Mutational analysis of a minibinder against a putative acetyltransferase

The target was a putative acetyltransferase, possibly a single domain of the full protein. Its site combined strands and loops bearing aromatic and aliphatic side chains with many acidic residues.

Target sequence: MSKEINIRPFIQKDFQRLCQIHDPARQEELDLANLSEAFIPLSIAADREGLFDYQILVAEMEGFVVGFVAFTDDELAWLYVDREYSRLGIGTSLVNVVLKKMHEPISIEVLNGNTPALNFYQKFGFEIVKTESGQMPGNEEFSVTVHILRK

Starting sequence of the 76-residue minibinder: QDPDPRDMTRAEARAFYAWLSDEIPFLAREIARLEEAGEEGSPYYAFLQDTLERYRRLRRIFRRALFPSSQQFAAD

In silico complex, binder last:
């Protein structure tokens, strides 16, 4: 059967589902970077790390939200796919939609150690142009290192 | 004209970022109050929405200048 992925704007009713997607995925992202203690649930991080400063699209399968992306004209700032819906092309579908709306050069930041995300974005032609370290916004006791990708 | 982090010291940019981070919740809460009151058509509501949009855009710009930040999990 078709596994149709529908991409639509975020509405506030989606937020609890975004928390369910984000929190396990964020923990895994942080674990890859040896930052397990830096975890903050989306219910708090949305304000502290400015999720709503961006345009947000969600991915649905059969009316069920399974991923989201937050972006501007030139920054792909957030991408989370539900871990239980892996390898179904959800991340690819979200990125393809937003790249059509964005303007190059486009920037993405990926934690050092998050090799799956690096490999994923390299498939779209993104390349590492810089690596930098600093304090995590909204959680400044933690130092992070990110790769800056550009296309 | 909008403030630019390239025209500031790092300390000034961090202070402005903190100020934006204090202001945005107040704007968002007032907008939500007007929505609950059914006043989405008022000029005051429109002014607050424009201001909130501008402050959120500035916060993104200053965040990018001041902090590394990653929010990425593709599961593909």
């Amino acid at each position: 059967m078709s596994k149709e992925i529908n991409i639509r704007p975020f509405i506030q009713k989606d937020f609890q589902r975004l928390c369910q997607i984000h929190d396990p995925a964020r923990q895994e992202e942080l674990d890859l970077a040896n930052l397990s203690e830096a975890f903050i649930p989306l219910s708090i991080a949305a304000d502290r790390e400015g999720l709503f400063d961006y345009q947000i699209l969600v991915a649905e399968m059969e009316g069920f939200v399974v991923g989201f992306v937050a972006f501007t004209d030139d920054e792909l700032a957030w991408l989370y796919v539900d871990r239980e819906y892996s390898r179904l092309g959800i991340g690819t579908s979200l990125v393809n939609v937003v790249l059509k709306k964005m303007h190059e050069p486009i920037s993405i930041e990926v934690l050092n150690g998050n090799t799956p995300a690096l490999n994923f974005y390299q498939k779209f032609g993104f390349e590492i142009v810089k690596t930098e370290s600093g304090q995590m916004p909204g959680n400044e006791e933690f130092s992070v290192t990110v790769h800056i990708l550009r296309k | 004209q909008d403030p630019d982090p390239r025209d500031m010291t790092r300390a000034e940019a961090r202070a402005f970022y903190a100020w934006l981070s204090d202001e945005i919740p107040f704007l968002a809460r007032e907008i939500a109050r007007l929505e609950e009151a059914g006043e989405e058509g008022s000029p005051y509501y429109a002014f607050l929405q424009d201001t909130l949009e501008r402050y959120r855009r500035l916060r993104r710009i200053f965040r990018r200048a001041l902090f590394p930040s990653s929010q990425q999990f593709a599961a593909d």

The binder's second helix presented arginines to the target around Asp53, and its C-terminal loop, from Phe67 to Asp76, ran across the rest of the site. All structures and outcomes were model predictions, and experiments might show otherwise. Each trial mutated the current lead, initially the starting design.

Trial 1. With Arg59Trp, Ala74Tyr and Ala75Leu, the design ranked far worse, and no reliable binding mode emerged. Helical Arg59 had formed a salt bridge with target Asp53, while the loop alanines had rested against target Phe120, Val81 and Ser86. Lost charge and added bulk were both plausible causes.

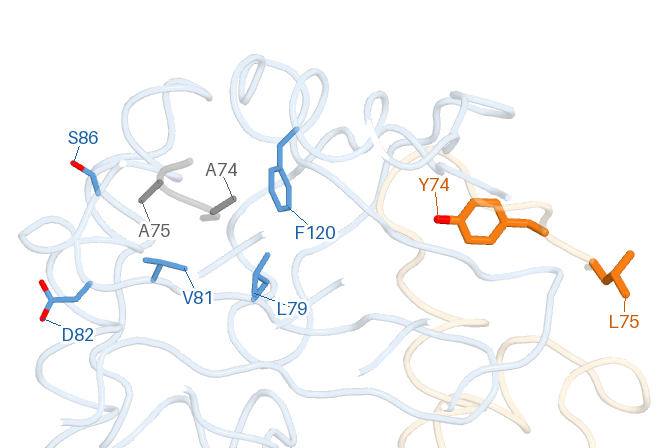
Ala75Leu and Ala74Tyr overlaid on the earlier pose near target Val81, Ser86 and Phe120, with old side chains gray, new ones orange and target residues blue. Here and below, any dashes link polar atoms that lie close in one sampled model; some don't hold up in repeat predictions, and the text doesn't count them.

Trial 2. The modelled interface deteriorated sharply with Arg56Leu, Arg63Ala and Asp76Asn, leaving the binder's position uncertain. Both helical arginines had paired with target Asp53, which neutral replacements could not do ionically. Terminal Asp76 had hydrogen-bonded to target Gly91 and Thr92.

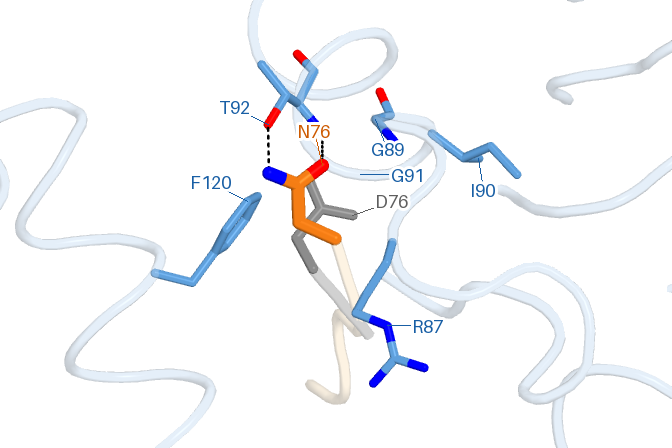
Asp76Asn near target Gly91, Thr92 and Phe120.

Trial 3. Arg63Phe, Phe67Met and Asp76Ser also ranked much worse, without a dependable pose. Phenylalanine could reproduce neither the salt bridge from Arg63 to target Asp53 nor its hydrogen bond to Tyr54. Methionine replaced a ring that had lain against target Gln135, Pro137 and Glu140.

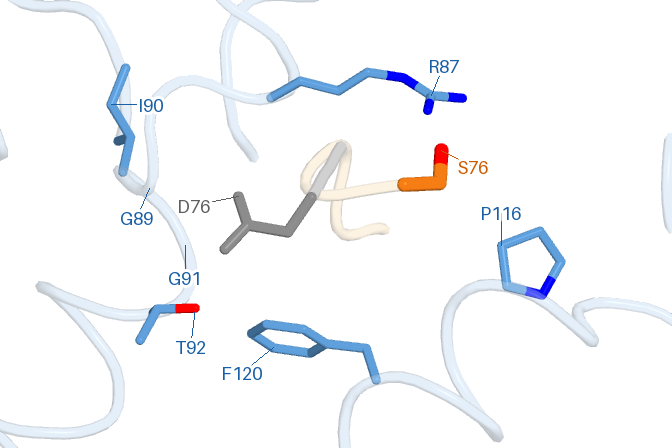
Asp76Ser near target Arg87, Gly91 and Thr92.

Trial 4. Arg63Met, Pro68Asn and Ser70Asp were together predicted to bind far more weakly, and the binder could not be placed with confidence. Besides removing the charge of Arg63 and the contacts of Pro68 with the target's strands, they put a carboxylate where Ser70 had hydrogen-bonded to target Glu29, possibly causing repulsion.

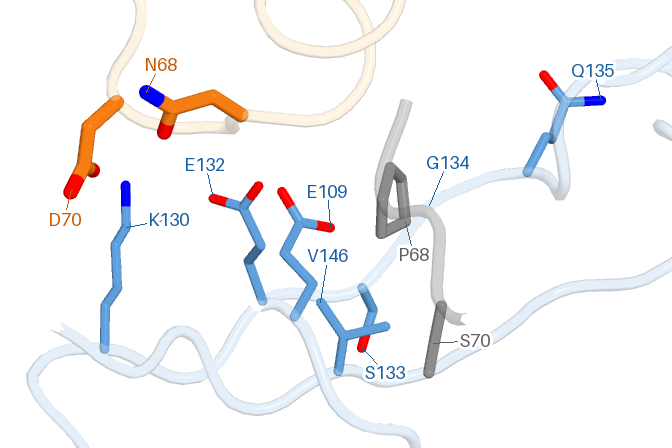
Pro68Asn and Ser70Asp overlaid on the earlier pose near target Glu109, Glu132 and Gln135.

Trial 5. After Tyr17Ile, Arg56Lys and Pro68Ser, the design ranked much worse. Tyr17, in the first helix, had only grazed the target, and isoleucine made no lasting contact. Lys56 still touched target Asp53 but lost the salt bridge and the contact with Phe52. Ser68 gained a backbone hydrogen bond to target Gln135 while giving up Ser133 and Val144.

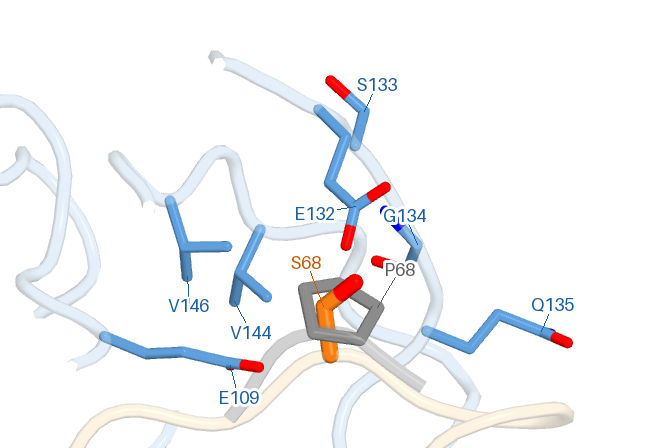
Pro68Ser near target Ser133, Gln135 and Val144.

Trial 6. Gln71Ala, Gln72Asn and Ala75Asn made the modelled interface deteriorate greatly. Ala71 kept contact with target Trp78 but lost hydrogen bonds to Glu49, Leu79 and Tyr80. Gln72 had reached target Leu76, Ala77, Ile108 and Tyr121, whereas the shorter asparagine made only faint contacts. Asn75 lost target Val81. The loop appeared to have loosened.

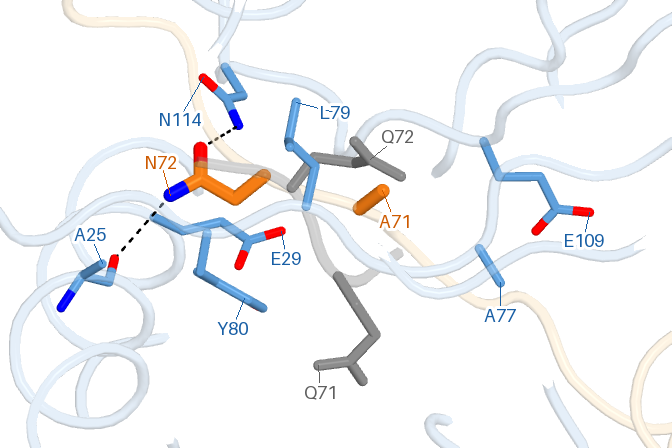
Gln72Asn and Gln71Ala near target Ala77, Leu79 and Tyr80.

Trial 7. A far worse ranking followed Phe67Ile, Gln72Met and Phe73Gly. Ile67 touched only target Gly134, and Gly73 lacked the ring that had met target Ala25, Glu28, Tyr80 and Arg83. Met72 traded side-chain hydrogen bonds for broad nonpolar contact, which apparently could not offset losing both phenylalanines.

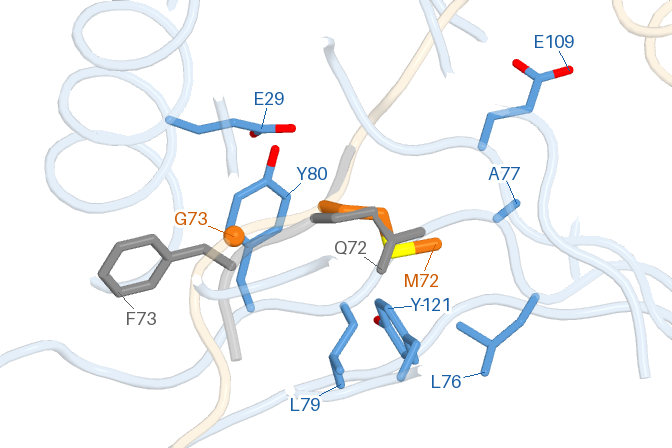
Gln72Met and Phe73Gly near target Leu79, Tyr80 and Tyr121.

Trial 8. Predicted binding was much weaker with Arg63Ala, Ser70Arg and Asp76Glu, and no trustworthy pose resulted. The salt bridge from Arg63 to target Asp53 was again removed, and a long cation replaced a small residue beside target Arg26, Val110 and Leu111. These effects could not be separated from lengthening the terminal acid.

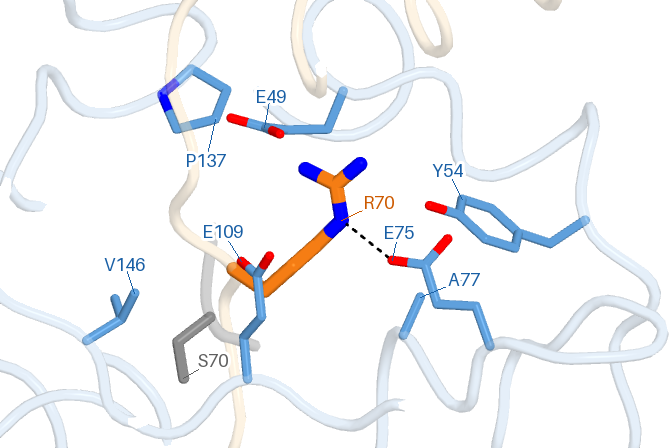
Ser70Arg with target Glu49, Glu109 and Pro137.

Trial 9. With Pro68Leu, Gln71Arg and Gln72Ala, the modelled interface improved, and this variant became the current lead. Leu68 retained the proline's contacts, adding target Glu132 and a backbone hydrogen bond to Gln135. Arg71 stayed against target Trp78 and Tyr80, formed a salt bridge with Glu49 and hydrogen-bonded to His22, despite the like charge of nearby Arg26. Ala72 kept only target Tyr121, suggesting that the glutamine's network was dispensable in this combination.

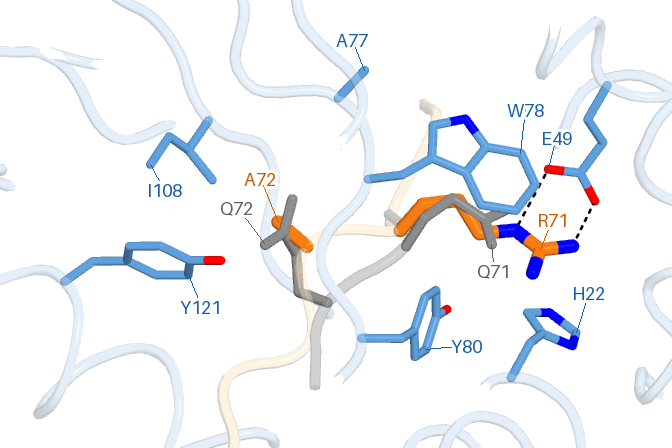
Gln72Ala and Gln71Arg near target His22, Glu49, Trp78 and Tyr121.

Trial 10. Arg60Lys, Ser70Ala and Phe73Leu ranked worse than the current lead. Lys60 preserved the arginine's contacts, and Ala70 still met target Arg26 and Leu111. The clearest loss was at binder position 73, where leucine kept target Leu79 and Tyr80 but not Ala25, Glu28, Glu29 or Asn114, perhaps for want of a broad ring.

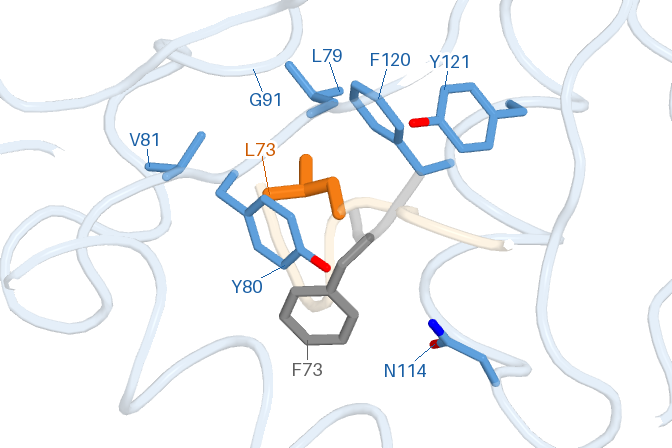
Phe73Leu near target Leu79, Tyr80 and Asn114.

Trial 11. The combination of Arg63Met, Ser70Arg and Ala74Tyr was predicted to bind much more weakly. Met63 touched target Glu49 and Pro137 but lost the polar bonds to Glu49, Asp53 and Tyr54. Arg70 brought positive charge close to target Arg26. Tyr74 moved from target Ala117, Phe120 and Tyr121 toward Ala25, Glu28 and Arg83, and binder Arg71 lost its bonds to target His22 and Leu79, suggesting a displaced loop.

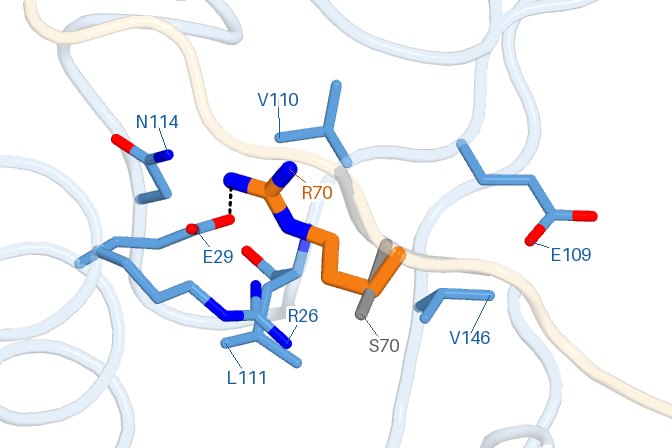
Ser70Arg near target Arg26, Glu29 and Leu111.

Trial 12. Arg60Glu, Arg71Met and Phe73Gln caused a large deterioration in the modelled interface, with no clear placement of the binder. Glu60 introduced an acid where arginine had faced target Asp53, Met71 could not form the salt bridge to target Glu49, and Gln73 lacked an aromatic ring. Any of these might have contributed.

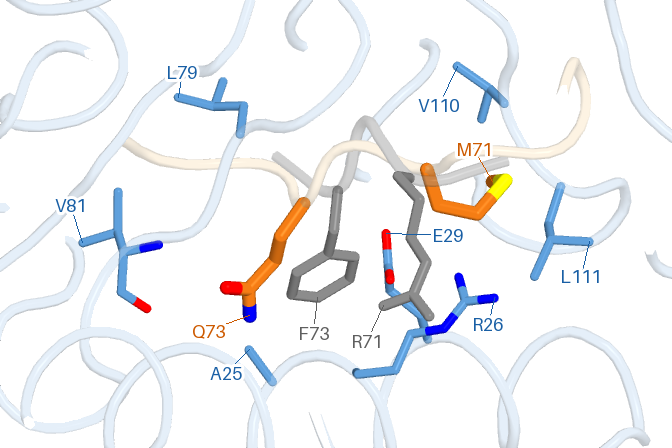
Arg71Met and Phe73Gln near target Ala25, Arg26 and Leu79.

Trial 13. The variant carrying Arg59Gln, Phe67Met and Ala75Val ranked far worse, and its pose was unresolved. It lacked an ion pair with target Asp53 and the ring that had spanned target Gln135, Met136, Pro137 and Glu140. Ala75 by then made only marginal contact.

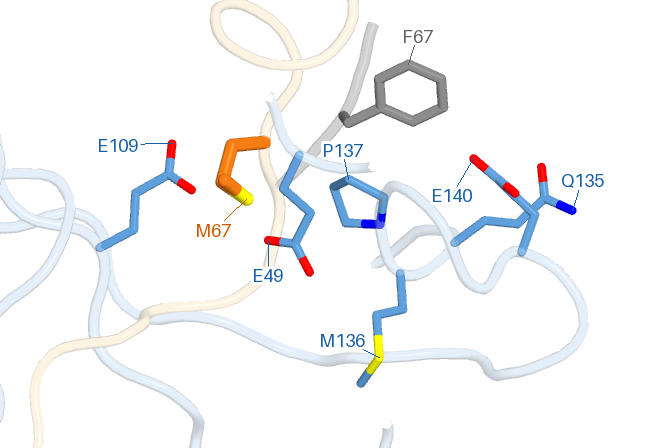
Phe67Met near target Met136, Pro137 and Glu140.

Trial 14. Arg59Leu, Phe67Gln and Ala75Ile likewise ranked much worse and gave no credible complex. Different side chains at the same positions removed the same salt bridge and ring, consistent with a need for one or both, although branching at binder position 75 could also have been responsible.

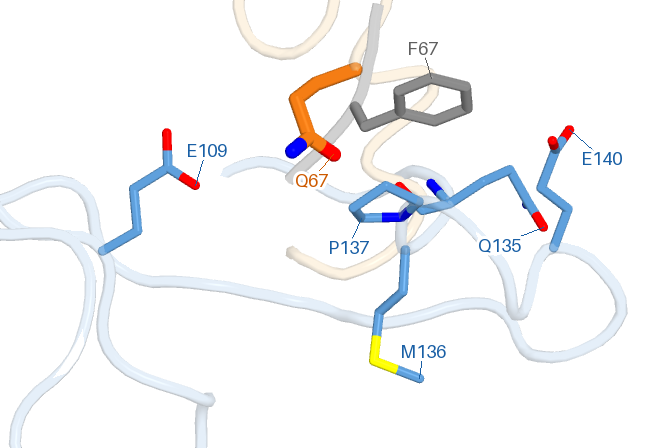
Phe67Gln overlaid on the earlier pose near target Gln135, Met136 and Pro137.

Trial 15. Arg60Val, Leu68Asn and Asp76Gly were predicted to bind more tightly and were carried forward in the current lead. Asn68 kept the backbone bond to target Gln135 and added hydrogen bonds to Glu109, Glu132 and the Gly134 backbone, so its amide seemed suited to this acidic patch. The same residue had appeared in trial 4, alongside different mutations. Val60 remained against target Asp53 and Tyr54 without the arginine's hydrogen bond, and binder position 76 was only loosely engaged before and after.

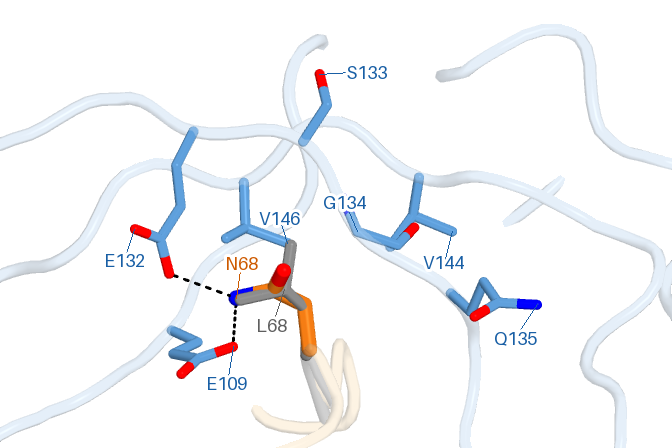
Leu68Asn near target Glu109, Glu132, Gly134 and Gln135.

Trial 16. With Arg10Lys, Arg71Ala and Phe73Leu, the modelled interface deteriorated. Arg10, in the first helix, had had little contact to lose. Ala71 exchanged all the arginine's interactions for a backbone bond to target Glu109, and Leu73 merely brushed the surface that phenylalanine had covered. Binder Arg14 also lost its salt bridge to target Glu140.

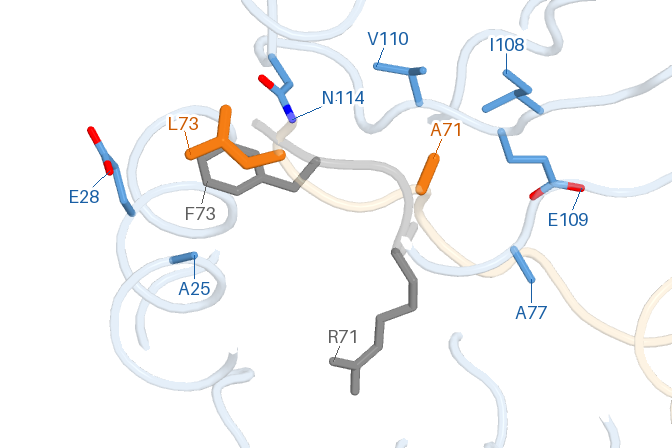
Arg71Ala and Phe73Leu near target Ala25, Glu28 and Glu109.

The best design overall came from trial 15. It ranked better than the start, had a confidently predicted interface, and carried Arg60Val, Pro68Asn, Gln71Arg, Gln72Ala and Asp76Gly.

Final sequence: QDPDPRDMTRAEARAFYAWLSDEIPFLAREIARLEEAGEEGSPYYAFLQDTLERYRRLRVIFRRALFNSSRAFAAG

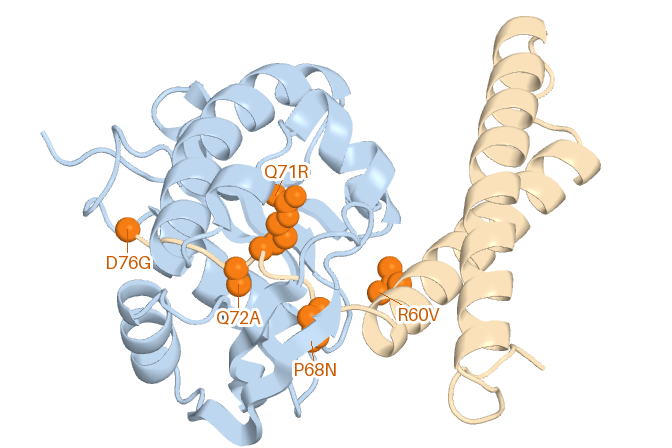
The final complex, with the target pale blue, the binder pale orange and side chains differing from the start as orange spheres.

Because mutations always came in groups, individual preferences remained inferences. The predictions favored arginines at binder positions 56, 59 and 63 around target Asp53, whereas position 60 accepted valine. In the loop they favored phenylalanine at 67 against target Met136 and Pro137, asparagine at 68 for target Glu109 and Glu132, arginine at 71 for target Glu49, Trp78 and Tyr80, and phenylalanine at 73 against target Ala25 and Tyr80. Small residues suited binder positions 70, 72 and 76. The predictions disfavored combinations that removed the key arginines or either phenylalanine, placed a charge at 70 or an acid at 60, or enlarged the alanines at 74 and 75.